Q: A methionine on one of the target's helices lies amid the greasy side chains of this site. The target is a putative pre-16S rRNA nuclease from a Clostridiaceae bacterium, possibly just one domain of it.

Its sequence: MRILGIDFGEARIGIAVSDPLKITAQPLETIYWNKEWKKPLKRIKELTEHYLCNIIVVGFPENMNGTVGERGVRTQQFMDKLKNYIPGVSVIPWDERLSTIQSRQALIEMGIDSRKHKGKIDQMAASIILQSYMDAHEFH

The starting 68-residue minibinder: NEEDERELRELERLIPEAGREGRRRLAELPEGSPDYRRVRRFYRRKRLRYMRRYLDVLIRMEIKEAAQ

Predicted starting complex, target first:
């Protein structure tokens, strides 16, 4: 069984997948969407079925002080929809307070938008989320 | 910016190589053994360090692009 990693965003969703031995998290694709839930939910279900994933790890944004902001509320909504749409898969939040990912969010909030690398950044962020989740679970 | 691109290319080699090296080392160990778990964790962490650096470089390039 593999694990799917997700970097949720309101315009783009970055996807990564583990190998079966859970050594590597690799960038997979970026889902572009327009606030219509059907497209991303259907695509993620297809990916979990194709790669035989039993776990979806979603990056969860908390503020530096540990509170949950607007992005956290939107991410929780996304996770709730995933759980309902794909009932056989565990959906797990994972901490996004890594400085690199937070720096990306700050740039987005300042209106700095890339045309060259945005999908690639999303996929790598998802890969980092998944890789760090796998590292932490070695002890559990 | 040529330095940034060079760093990306280097990391694009290092990330898959750490995965391949990890798989080679794990093939020599009994699955579920303490050595197997320790080696797997080592290569997961090695990849994670490279991947974080890769994302840093991409973000730095985005900032430079936005300033133009």
């Amino acid at each position: 069984m593999r694990i799917l990693g997700i970097d949720f965003g309101e315009a783009r969703i970055g996807i990564a997948v583990s190998d079966p031995l859970k050594i590597t998290a690799q960038p997979l694709e970026t889902i572009y969407w327009n606030k219509e839930w059907k497209k991303p939910l259907k695509r993620i279900k297809e990916l979990t079925e194709h790669y035989l994933c039993n776990i979806i790890v979603v990056g969860f944004p908390e503020n530096m002080n540990g509170t949950v902001g607007e992005r956290g509320v939107r991410t929780q909504q996304f996770m709730d929809k995933l759980k309902n749409y794909i009932p056989g898969v565990s959906v797990i939040p994972w901490d996004e307070r890594l400085s690199t990912i937070q720096s990306r969010q700050a740039l987005i909030e300042m209106g700095i938008d890339s045309r060259k690398h945005k999908g690639k950044i999303d996929q790598m962020a998802a890969s980092i989320i998944l890789q760090s989740y796998m590292d932490a679970h070695e002890f559990h | 910016n040529e330095e940034d691109e060079r760093e990306l290319r280097e990391l694009e080699r290092l990330i898959p190589e750490a995965g391949r090296e990890g798989r080679r080392r794990l093939a020599e160990l009994p699955e579920g053994s303490p050595d197997y778990r320790r080696v797997r964790r080592f290569y997961r962490r090695k990849r994670l360090r490279y991947m974080r650096r890769y994302l840093d470089v991409l973000i730095r390039m985005e900032i430079k692009e936005a300033a133009q």

How do they meet?

A: Every structure and binding effect here is computed, not measured. The binder's second helix lays Leu48, Met51, Tyr54 and Leu55 along the target helix bearing that methionine, Met124, while its first helix touches the edges of the site. Each mutant is compared with the baseline, the best design so far.

Q: What does Glu12Val do, in the first helix?

A: It is predicted to be tolerated. Valine gives up the salt bridge to target Lys120 and finds no steady partner, so that bridge seems dispensable. The baseline stays.

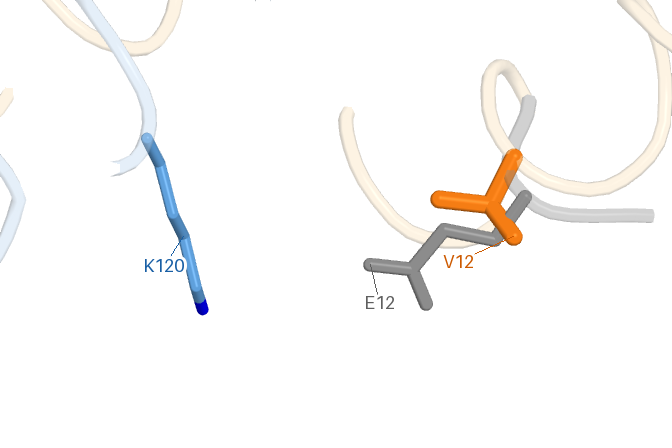
Glu12Val beside Lys120, with the old side chain gray, the new one orange and target residues blue. The close-ups each come from a single predicted structure, whose polar contacts are dashed; the description keeps to bonds found in a majority of the models.

Q: And Glu12Lys?

A: It is far inferior by the score, with no reliable pose. A positive charge facing target Lys120 may be repelled, whereas valine merely removes an attraction.

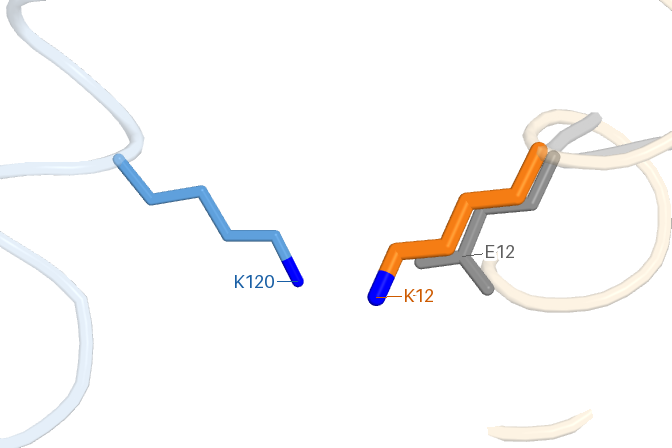
Glu12Lys laid onto the earlier design's pose, near target Lys120.

Q: How does Glu62Ser fare, late in the second helix?

A: It ranks level with the baseline in silico. Glutamate hydrogen-bonds to target His117 and rests against Ser114 and Ile121; the short serine reaches only Ser114. Glu62 stays.

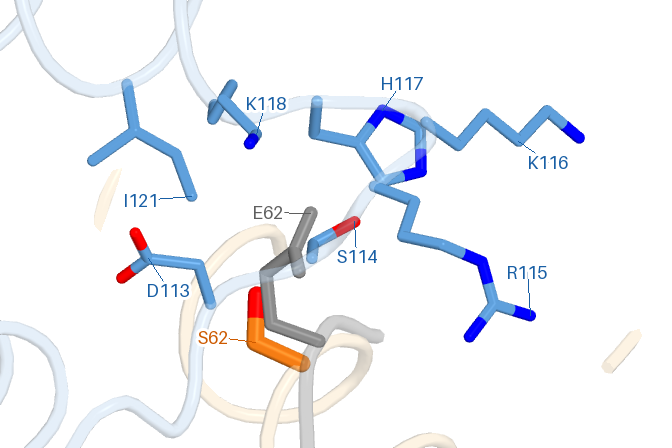
Glu62Ser with target Ser114, His117 and Ile121.

Q: What about Arg40Asn+Ile59Ala, both in the second helix?

A: The pair is predicted to impair binding, and its placement is uncertain. In the baseline, Arg40 lies against target Ile23 and pairs with Glu138, while Ile59 covers Thr100 and Arg104. Shorter side chains might forfeit these contacts, but neither substitution can be singled out.

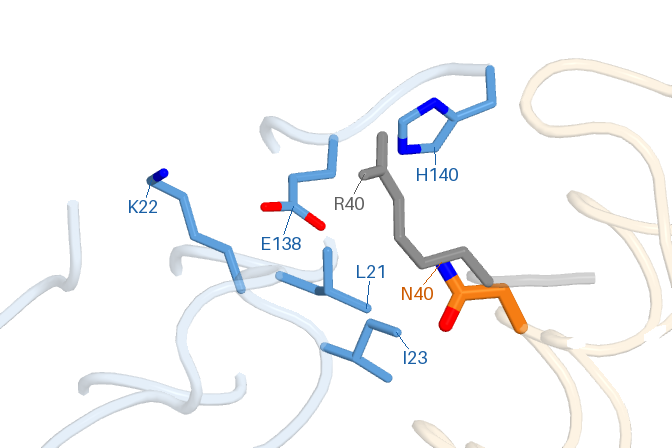
Arg40Asn with target Ile23 and Glu138.

Q: And Leu26Ile, in the first helix?

A: The score is essentially unchanged. Leucine touches target Ile23, and its isomer loses that contact, while binder Arg37 gains a hydrogen bond to the backbone of target His140. Leu26 remains.

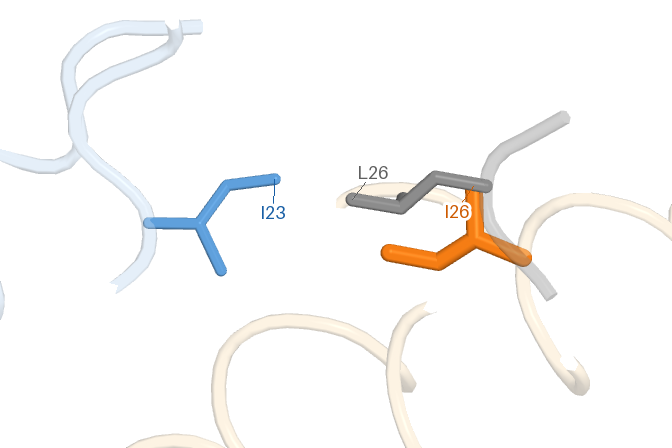
Leu26Ile beside target Ile23.

Q: What happens with Glu62Asp?

A: This mutant is predicted to be tolerated, without displacing the baseline. The shorter acid still touches target His117 and Ile121 but loses the hydrogen bonds to His117. As with serine, those bonds look optional.

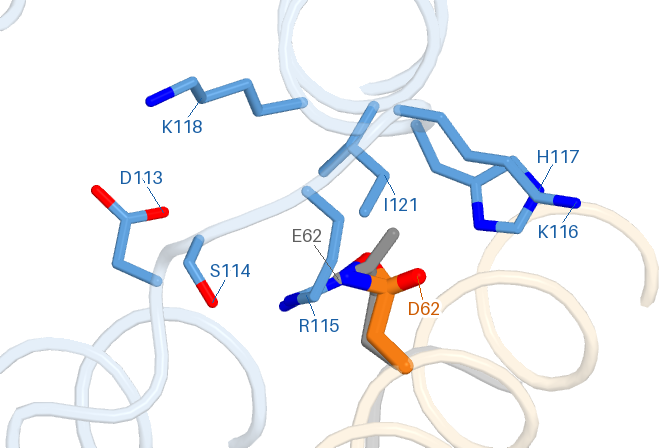
Glu62Asp with target His117 and Ile121.

Q: And Glu12Asp?

A: It neither outperforms nor underperforms in silico, so Glu12 stays. Aspartate keeps the charge but loses the bridge to target Lys120, presumably for lack of reach. Elsewhere, binder Arg23 pairs with target Asp19.

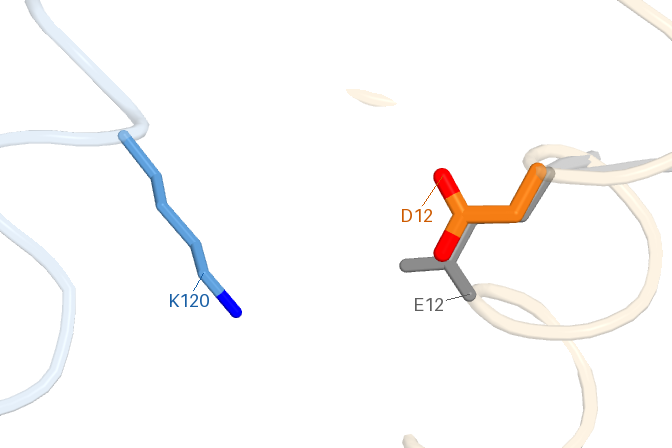
Glu12Asp beside target Lys120.

Q: How about Leu55Glu, midway along the second helix?

A: It is predicted to be damaging. Leucine nestles among target Thr100, Ile121, Met124, Ala125 and Ile128. Glutamate hydrogen-bonds to Thr100 but lets go of Ile121 and Met124, and that bond probably cannot repay burying a charge among nonpolar groups.

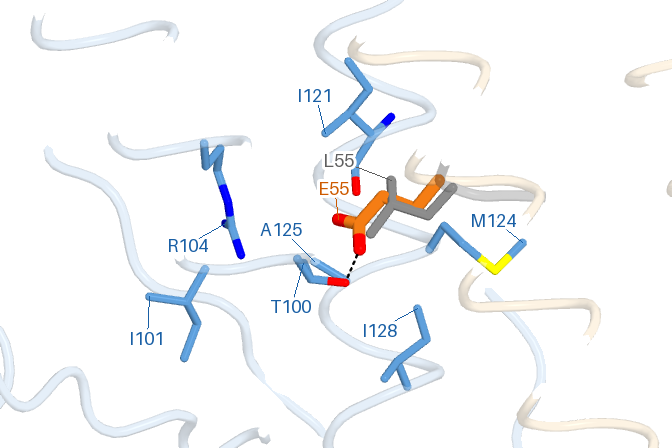
Leu55Glu among target Thr100, Ile121, Met124 and Ile128.

Q: What of Leu55Phe+Ile59Thr?

A: It underperforms severely in silico, and no trustworthy pose emerges. Phenylalanine may crowd leucine's niche, or threonine may offer target Thr100 and Arg104 too little nonpolar surface. The pair leaves the cause open.

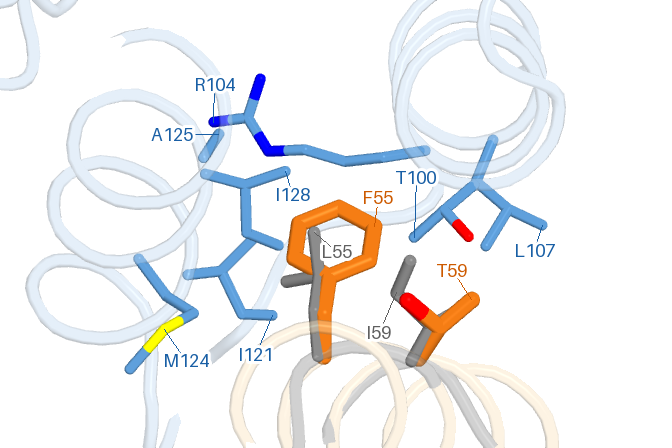
Leu55Phe+Ile59Thr with target Thr100, Arg104, Met124 and Ile128.

Q: What does Arg23Tyr do, in the first helix?

A: It is predicted to improve binding and becomes the baseline. Arginine only grazes target Ile23 and Thr24. Tyrosine lies against both, plus Leu21 and Asp19, and hydrogen-bonds to Asp19. A ring with a polar tip plausibly suits a loop mixing greasy and acidic residues.

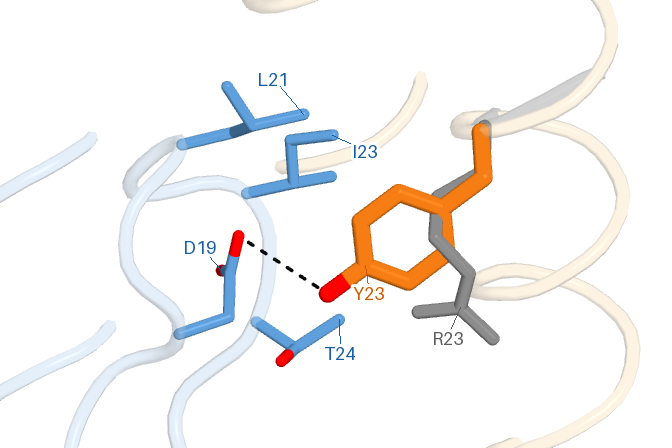
Arg23Tyr with target Asp19, Leu21, Ile23 and Thr24.

Q: And Glu62Lys+Glu65Arg, near the binder's C-terminus?

A: Together they are predicted to be highly damaging. In this baseline, Glu62 pairs with target Arg104, and Glu65 hydrogen-bonds to Ser114 and touches Lys116. Lysine shifts toward target Ile108 and Gly111, and arginine finds no lasting partner. Reversing both charges beside basic residues may explain the loss, though their separate shares are unknown.

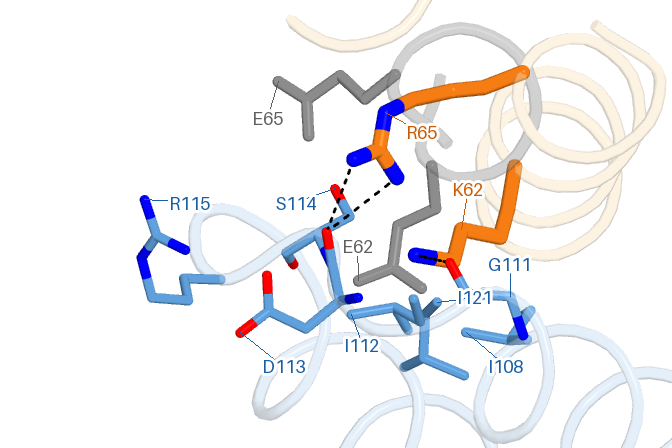
Glu62Lys+Glu65Arg with target Ile108, Gly111 and Ser114.

Q: How does Tyr36Trp fare, early in the second helix?

A: It is superior by the score and joins Tyr23 in the baseline. Either ring merely brushes target Leu21, and the small shifts around binder Leu55 and Asp56 offer no clear explanation.

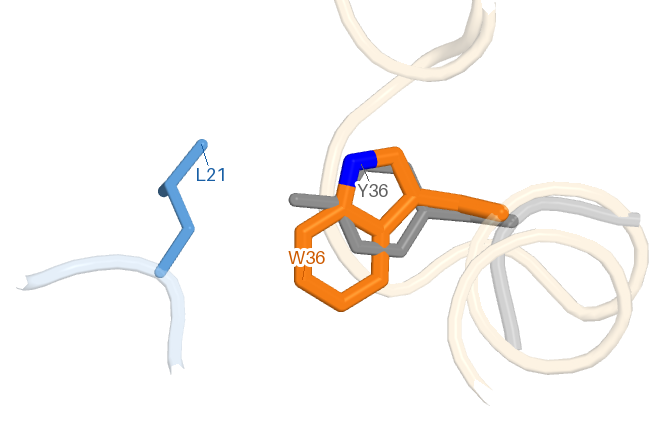
Tyr36Trp beside target Leu21.

Q: What about Asn1Asp+Arg47Ile, at the N-terminus and in the second helix?

A: This mutant outperforms the baseline in silico, and both substitutions carry forward. Position 1 has no steady target contact either way. Arg47 hydrogen-bonds to target Gln131 and the Ala25 backbone; isoleucine trades those bonds for packing against Ile23 and Gln131, still touching Thr24. Nonpolar cover may suit this spot, but neither substitution is tested alone.

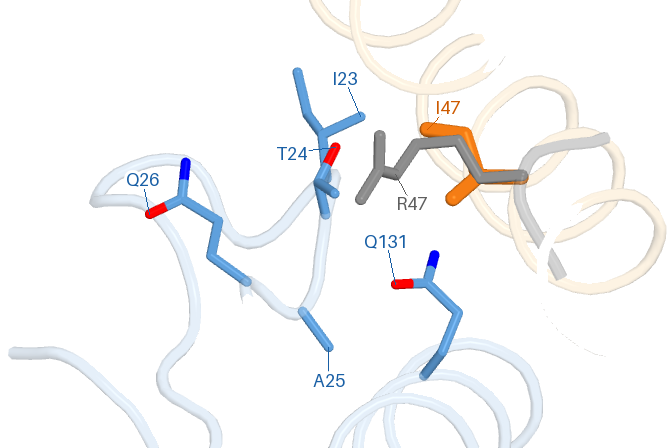
Arg47Ile with target Ile23, Thr24, Ala25 and Gln131.

Q: And Ala66Ile, near the end of the second helix?

A: It is predicted to be tolerated but is not adopted. Both side chains touch target Ile112, and the extra bulk finds no new partner.

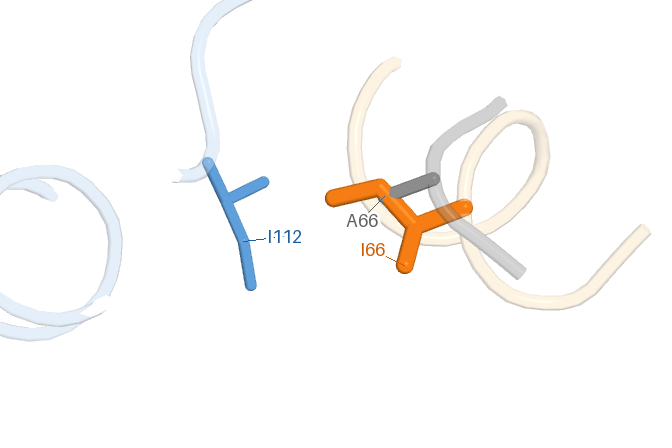
Ala66Ile beside target Ile112.

Q: What follows from Leu26Lys+Leu58Ala, one in each helix?

A: Predicted binding hardly changes, and the baseline holds. Lysine leaves target Ile23 and hydrogen-bonds to the His140 backbone. Alanine keeps leucine's contact with Ile121 but loses His117 and Lys120. Binder Arg44 gains a salt bridge to target Asp135, so gains may offset losses.

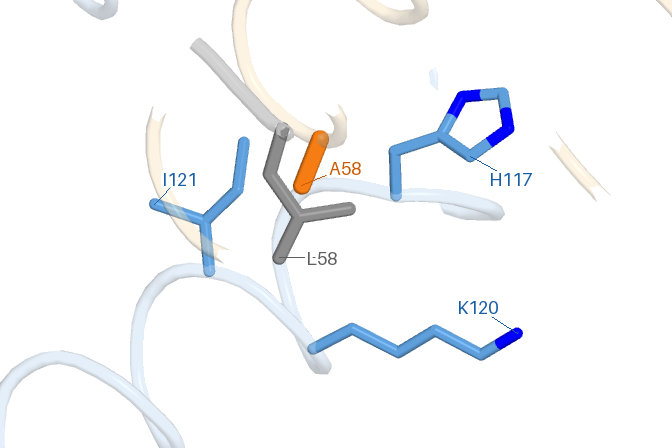
Leu58Ala with target His117, Lys120 and Ile121.

Q: And Arg52Leu+Glu62Tyr, both in the second helix?

A: The pair ties with the baseline by the score and is set aside. Leucine keeps arginine's contact with target Ile128 but loses Leu98. Tyrosine exchanges glutamate's hydrogen bond to the Ser114 backbone for packing against Ile112, His117 and Ile121, apparently an even trade overall.

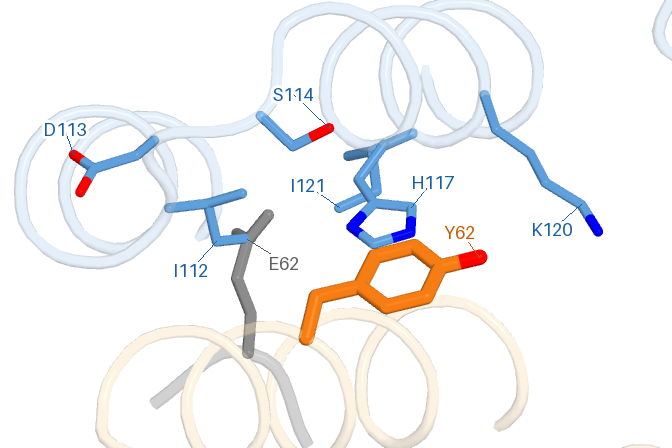
Glu62Tyr with target Ile112, Ser114, His117 and Ile121.

Q: Which design is best overall?

A: The one carrying Asn1Asp+Arg23Tyr+Tyr36Trp+Arg47Ile. It is far superior to the start by the score, with a confidently predicted interface.

Its sequence: DEEDERELRELERLIPEAGREGYRRLAELPEGSPDWRRVRRFYRRKILRYMRRYLDVLIRMEIKEAAQ

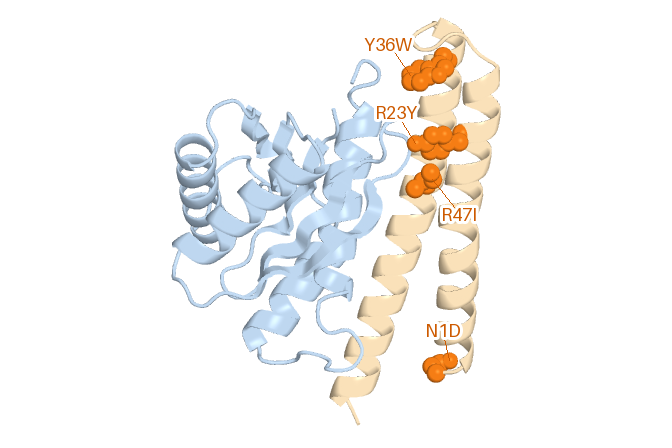
The final complex, target pale blue and binder pale orange, with side chains that differ from the start as orange spheres.

Q: What does this target want from a binder?

A: The predictions favor a nonpolar stripe along the target helix spanning Ile121 to Ser132. Binder Leu55 is central, with Leu48, Met51 and Tyr54 alongside, though those three are never varied. At the target loop from Asp19 to Thr24, they favor tyrosine at binder position 23 and possibly isoleucine at 47. Tryptophan is preferred at 36, for unclear reasons.

Binder Arg41 and Arg45 pair with target Asp135, while Arg40 and Arg44 hydrogen-bond to the backbone of the target's loop and tail. Binder positions 12, 26, 62 and 66 allow some variety. The predictions disfavor glutamate at 55, lysine at 12, and making 62 and 65 both positive. They also counsel caution about replacing Ile59 together with Arg40 or Leu55.